# Mutating a minibinder against a clostridial HIT family protein

The target was a HIT family protein from an unclassified Clostridium.

Target sequence: MDKNCMYCDKGEELRQIMLPVCEIEGFPLYLMKNQTYYGRVVLACDEHIGKIAEMEEKKCSDFFHAVQKTAALMTEVFRPGQVNIGMYADKMSHLHCHITPKYPDGPDWGGIFQMNPQPPVILTDDEYENMIHKIRDAAGIYENAFKSRGDAVC

Starting binder sequence: GFFDFLAEQEKKADALKDPAAKSNAQVAVRRIRYLARWMEENGPNDDDEAEIAMLLKRLRKLLQ

All structures and effects on binding were computed, and none was tested by experiment.

## L55F

L55F, in binder helix 3, was disfavored by the calculation relative to the starting design, which remained the template for further mutation. Phenylalanine packed against target Y38 and E127, which leucine had only grazed. However, binder N24 lost its hydrogen bonds to the target backbone, suggesting that the new shape disturbed the fit elsewhere.

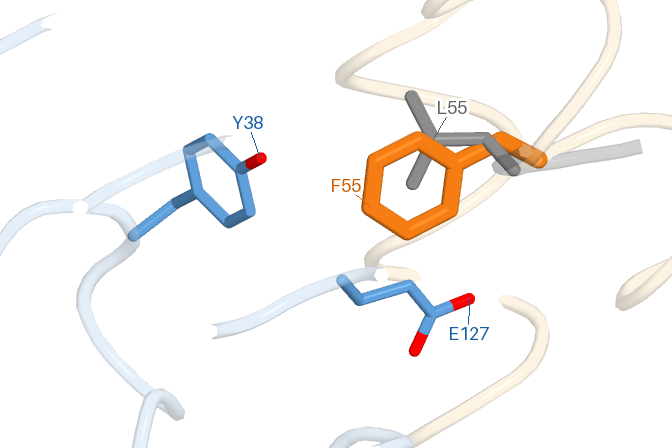
L55F beside target Y38 and E127, with the old side chain gray, the new one orange and target residues blue. Dashes in these pictures mark polar contacts in a single prediction; the discussion ignores those that don't recur across predictions.

## R31I+R33K

The helix 2 mutant R31I+R33K was a far poorer predicted binder. In the template, R31 lay against target Y38 and F78 and hydrogen-bonded to the F78 backbone, while binder R33 formed a salt bridge with target D105. The mutant could not be placed reliably, and neither mutation could be blamed individually.

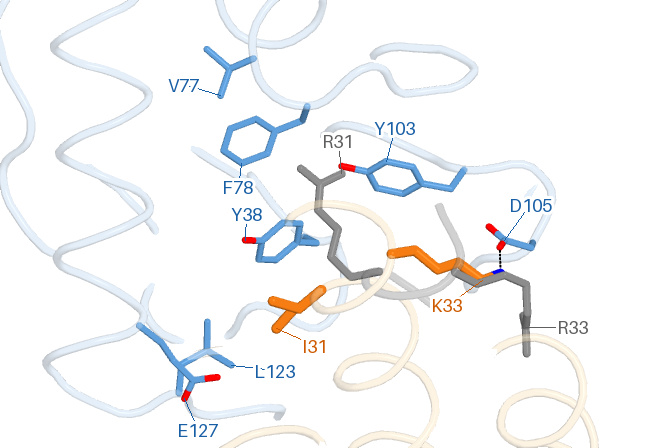
R31I+R33K with target residues including Y38, F78 and D105.

## N24G+M54E

The calculation disfavored N24G+M54E. Glycine gave up the asparagine's hydrogen bonds to the backbone of target P120 and I122. In helix 3, methionine's packing against target E127 and N130 gave way to a negative charge near target D126. Lost bonding, charge repulsion or both could have been responsible.

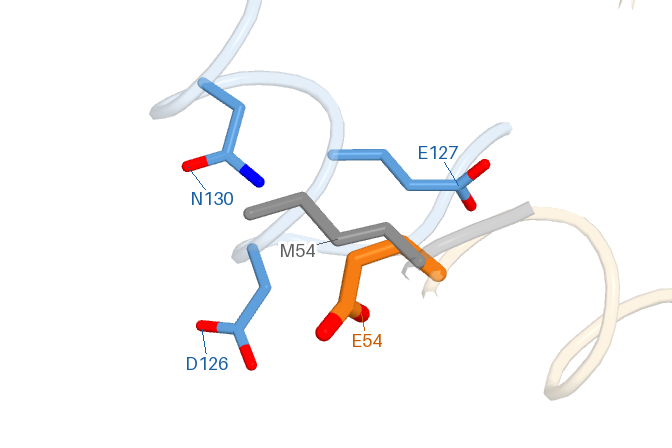
M54E near target D126, E127 and N130.

## R31K+R58L

R31K+R58L was strongly disfavored, and no dependable bound arrangement emerged. It replaced both the arginine bonded to the target F78 backbone and the helix 3 arginine paired with target E127. Lysine is shorter than arginine and leucine is uncharged, so either mutation might have removed an anchor.

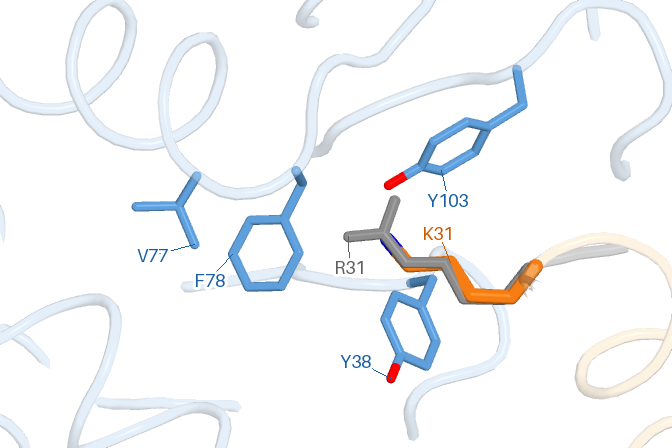
R31K overlaid on the template's pose, with target Y38, V77, F78 and Y103.

## A28K

A28K, in helix 2, gave a better predicted binder and became the template. Alanine had made no lasting contact, whereas lysine reached target E127 to form a salt bridge. Binder R58 switched its own bridge from target E127 to D126, and binder V27 gained packing against target Y38. Giving each acid its own positive partner probably helped.

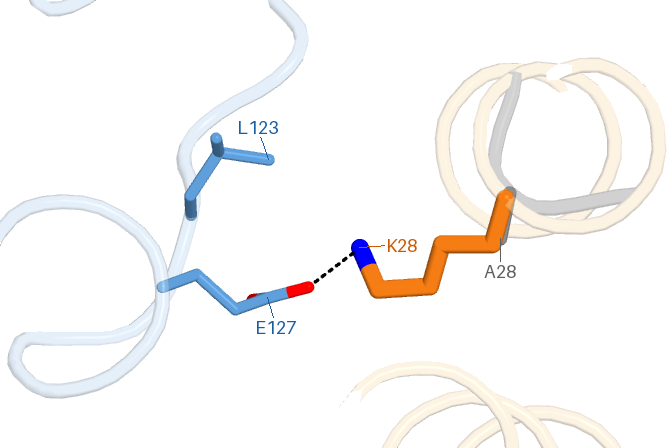
A28K with target L123 and E127.

## N24Q

N24Q made a much poorer predicted binder than the new template. Like asparagine, the longer glutamine rested on target V121 and hydrogen-bonded to the I122 backbone, so local contacts did not explain the loss. Binder R31 did come near the like-charged target K134, a possible sign of a shifted fit.

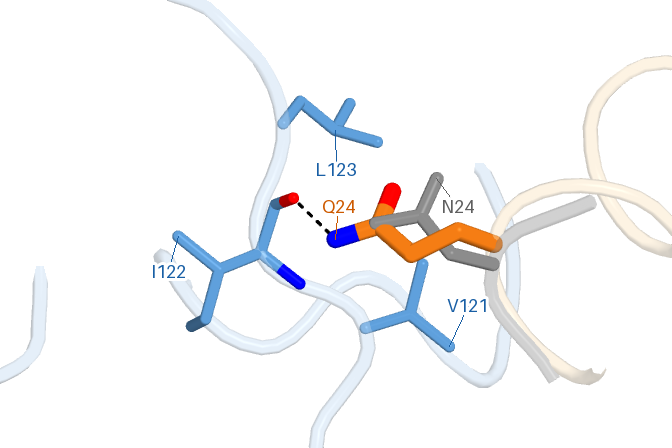
N24Q alongside target V121, I122 and L123.

## E51R

The charge reversal E51R, in helix 3, was heavily disfavored. Glutamate had hydrogen-bonded to target Y38 and formed a salt bridge with target K134. Arginine bonded to the target V77 backbone but set a positive charge beside K134. The likely repulsion was apparently not offset by a new bridge from binder D47 to that lysine.

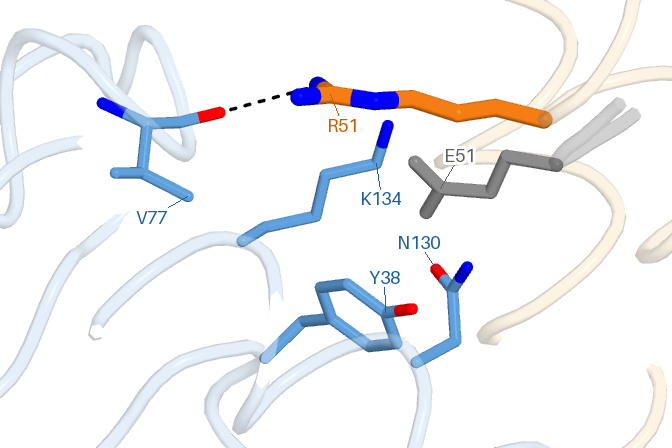
E51R among target Y38, V77, N130 and K134.

## S23K+L35M

The calculation favored S23K+L35M, and both helix 2 mutations joined A28K in the template. Serine had only brushed target P119 and V121. Lysine packed against these and target T36, and hydrogen-bonded to T36 and the P119 backbone. Methionine, like leucine, scarcely met target R79. The contacts pointed toward the lysine, although neither mutation was tested alone.

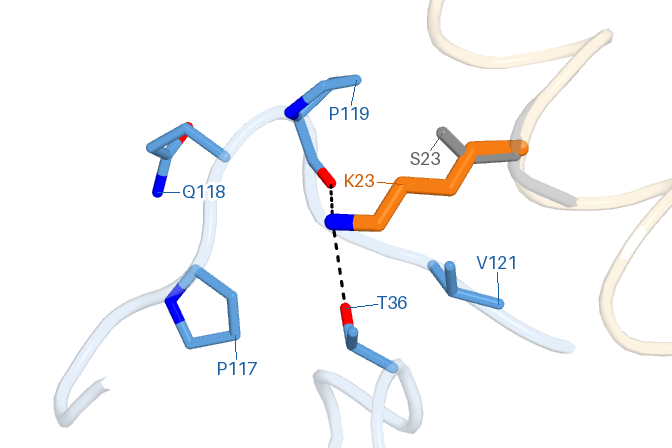
S23K with target T36, P117, Q118, P119 and V121.

## D48S

D48S, in helix 3, was a poorer predicted binder than this template. Aspartate had formed salt bridges with target R79 and K134, while serine made no persistent contact. These basic target residues seemed to call for a negative partner.

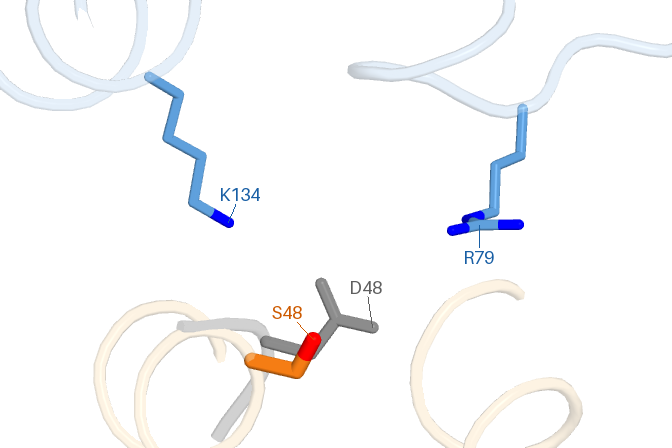
D48S near target R79 and K134.

## M54V+L55F

M54V+L55F was disfavored by a wide margin, and its position on the target was uncertain. The template's M54 had lain across target D126, E127 and N130, with binder L55 against E127. Valine has less reach and suits helices less well, while phenylalanine adds bulk, so either could have spoiled the packing.

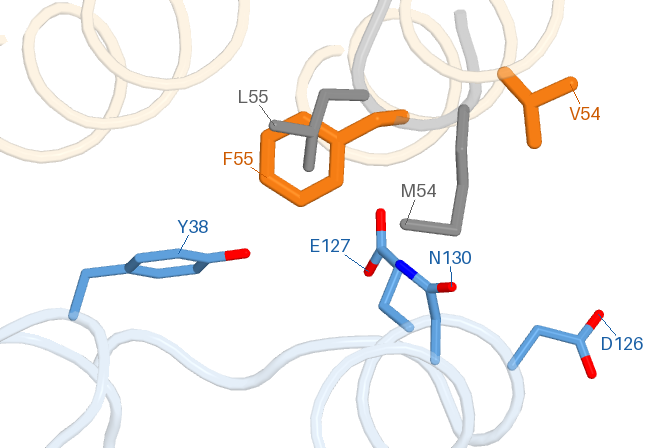
M54V+L55F with target Y38, D126, E127 and N130.

## N24Y

The calculation strongly disfavored N24Y. Tyrosine packed against target I122, L123 and E127 and hydrogen-bonded to E127, but asparagine's bond to the I122 backbone disappeared. Binder A20 also lost its packing with target P119. The ring's new contacts appeared to be a poor substitute for asparagine's compact fit.

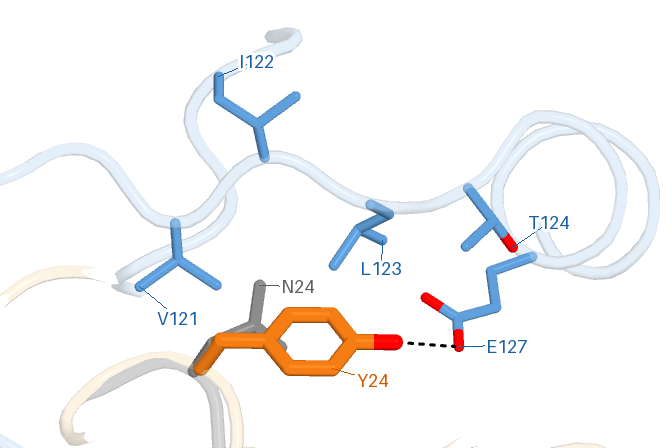
N24Y beside target V121 through T124 and E127.

## E51K

E51K yielded a far poorer predicted binder, with no trustworthy model of the complex. It replaced the acid that had engaged target Y38 and K134. As with E51R, a positive charge facing K134 was the probable cause.

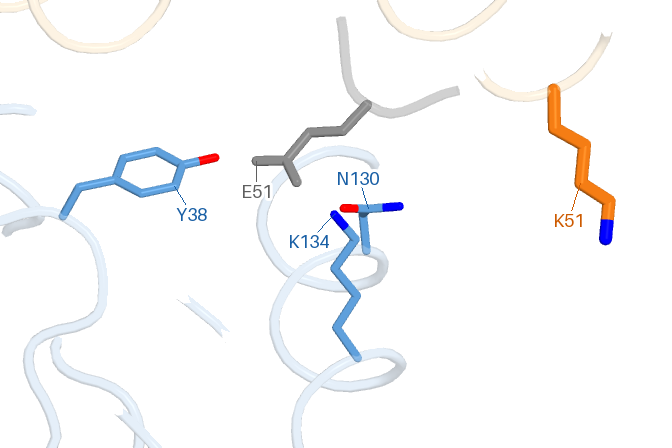
E51K overlaid on the template's pose, with target Y38, N130 and K134.

## L55F on the updated template

Repeated on the template carrying S23K+A28K+L35M, L55F was strongly disfavored. Leucine had packed against target E127 here, and the mutant could not be positioned with confidence. Phenylalanine's shape seemed ill-suited in both backgrounds, and it caused a large predicted loss even without M54V.

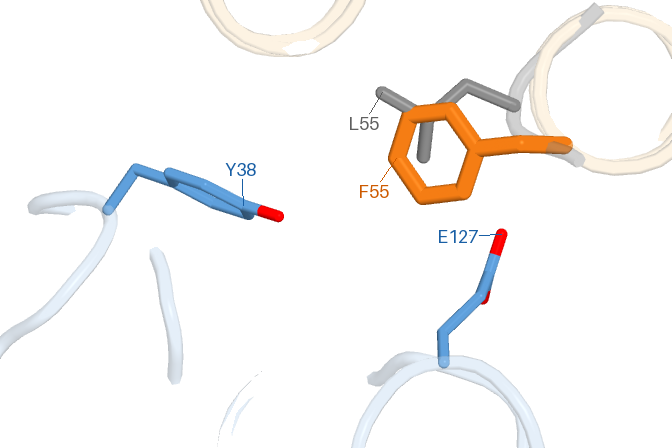
L55F in the updated template, with target Y38 and E127.

## A20K

A20K, in helix 2, was neither favored nor disfavored and was not kept. Lysine rested on target P119 just as alanine had, so the extra length and charge seemed to offer little. Elsewhere, binder R58 gained a hydrogen bond to target T124, while binder N24 lost packing against target V121.

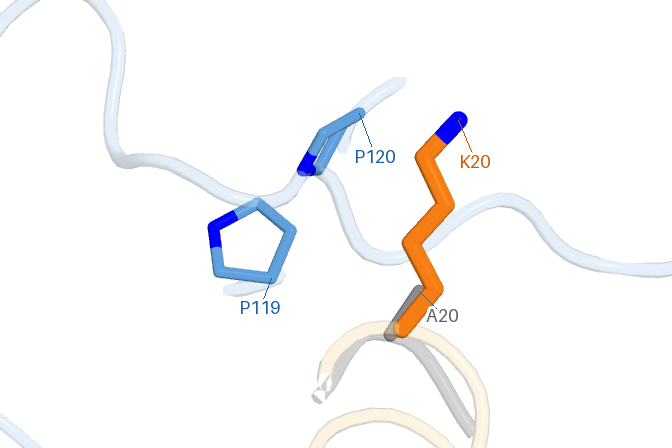
A20K next to target P119 and P120.

## M54Q

M54Q produced a poorer predicted binder. Glutamine stayed against target E127 and N130 and added a hydrogen bond to N130, but lost methionine's contact with target D126. Although this surface was polar, a flexible nonpolar side chain may have covered it better.

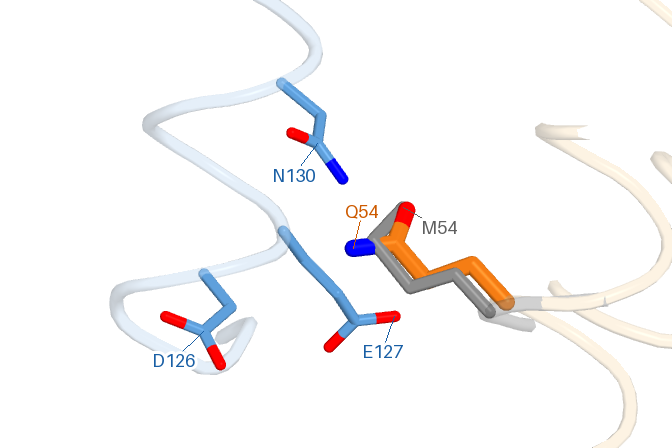
M54Q with target D126, E127 and N130.

## M35T

M35T was favored by the calculation and entered the template. Methionine had only skimmed target R79, and threonine had no consistent target contact. Binder R58 gained a hydrogen bond to target T124, while binder E51 lost its bond to target Y38. These changes did not clearly explain the gain, which may have been indirect.

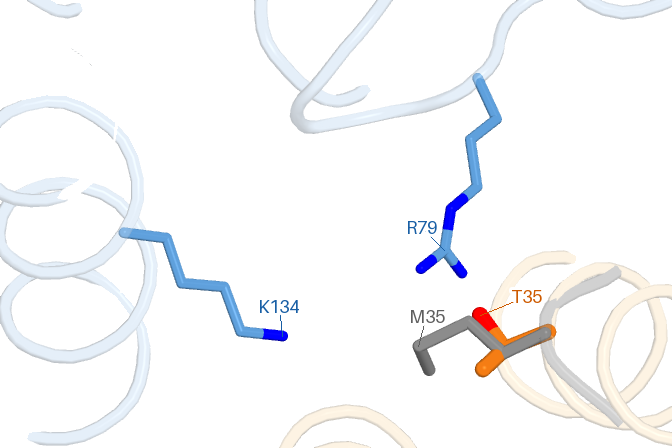
M35T with target R79 and K134.

## N24F+K28R

Against this template, N24F+K28R was a much poorer predicted binder. Arginine preserved the salt bridge with target E127. Phenylalanine lay against target V121 and I122 without asparagine's backbone hydrogen bond, and binder K23 lost packing against target T36. Earlier mutants made N24F the likelier cause, but K28R was not tested separately.

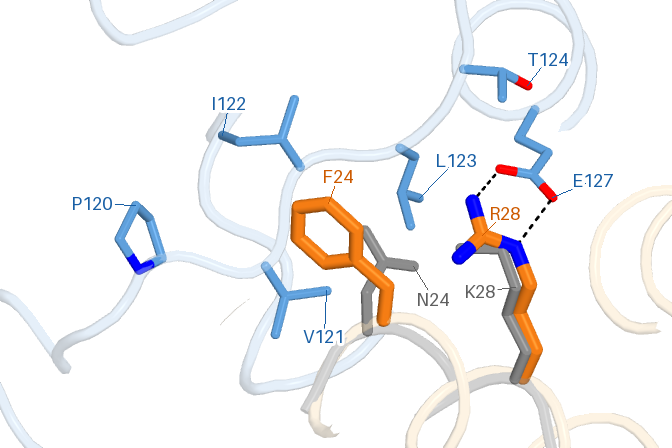
N24F+K28R beside target P120 through T124 and E127.

## N24H+R58K

N24H+R58K was sharply disfavored by the calculation. Lysine reproduced arginine's contacts with target T124, D126 and E127, including the salt bridge. Histidine still touched target V121 but lacked the bond to the I122 backbone. This again suggested a need for asparagine, without excluding a cost from R58K.

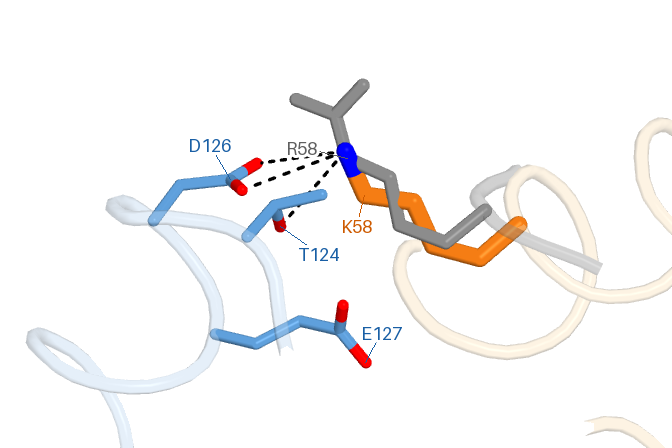
R58K with target T124, D126 and E127.

## L55V

L55V gave a far poorer predicted binder whose placement was unresolved. Leucine had made only glancing contact with target Y38 and E127, too little to explain the result. Since both smaller and larger replacements were disfavored, its particular shape may have helped seat the binder's helices.

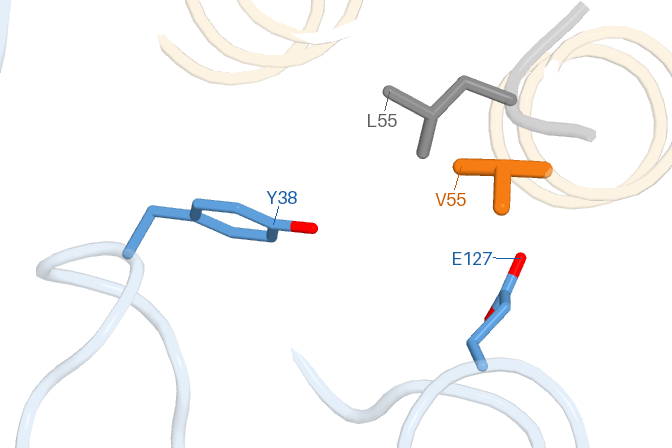
L55V near target Y38 and E127.

## S23K+A28K+L35T: the assembled design

The best design overall carried S23K+A28K+L35T, with position 35 having passed through methionine. It was a far better predicted binder than the start, and its interface was modeled with confidence.

Final binder sequence: GFFDFLAEQEKKADALKDPAAKKNAQVKVRRIRYTARWMEENGPNDDDEAEIAMLLKRLRKLLQ

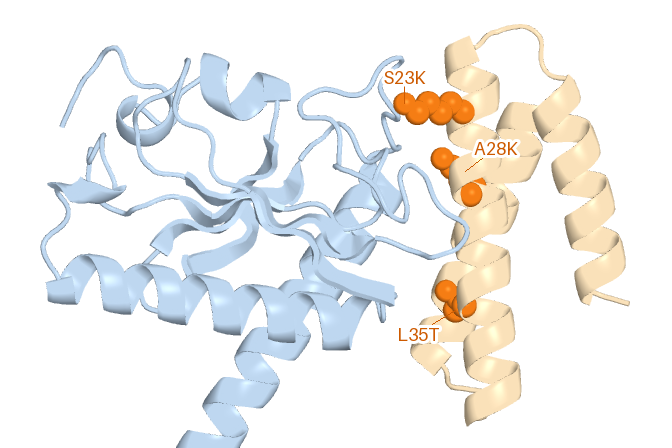
The final complex, with the target pale blue, the binder pale orange and the side chains of S23K+A28K+L35T as orange spheres.

On binder helix 2, the predictions favored lysine at 28 to pair with target E127, and asparagine at 24 to bond to the target I122 backbone. Lysine at 23, favored alongside L35M, reached target T36 and P119. Threonine was preferred to methionine at 35 despite lacking a stable contact. Binder R31 stayed against target Y38 and F78, and was replaced only in double mutants, both strongly disfavored. The binder's aromatic Y34 and W38 covered target R79 but were never varied.

On helix 3, the predictions favored complementary charge and suitable shape: acids at 48 and 51 facing target R79 and K134, methionine at 54 and leucine at 55. The best design also kept a basic residue at 58 opposite target D126.

The calculations argued against a positive charge at binder position 51, loss of the acid at 48, polar replacements at 54, and resizing the side chains at 24 or 55, even when the replacement made new contacts.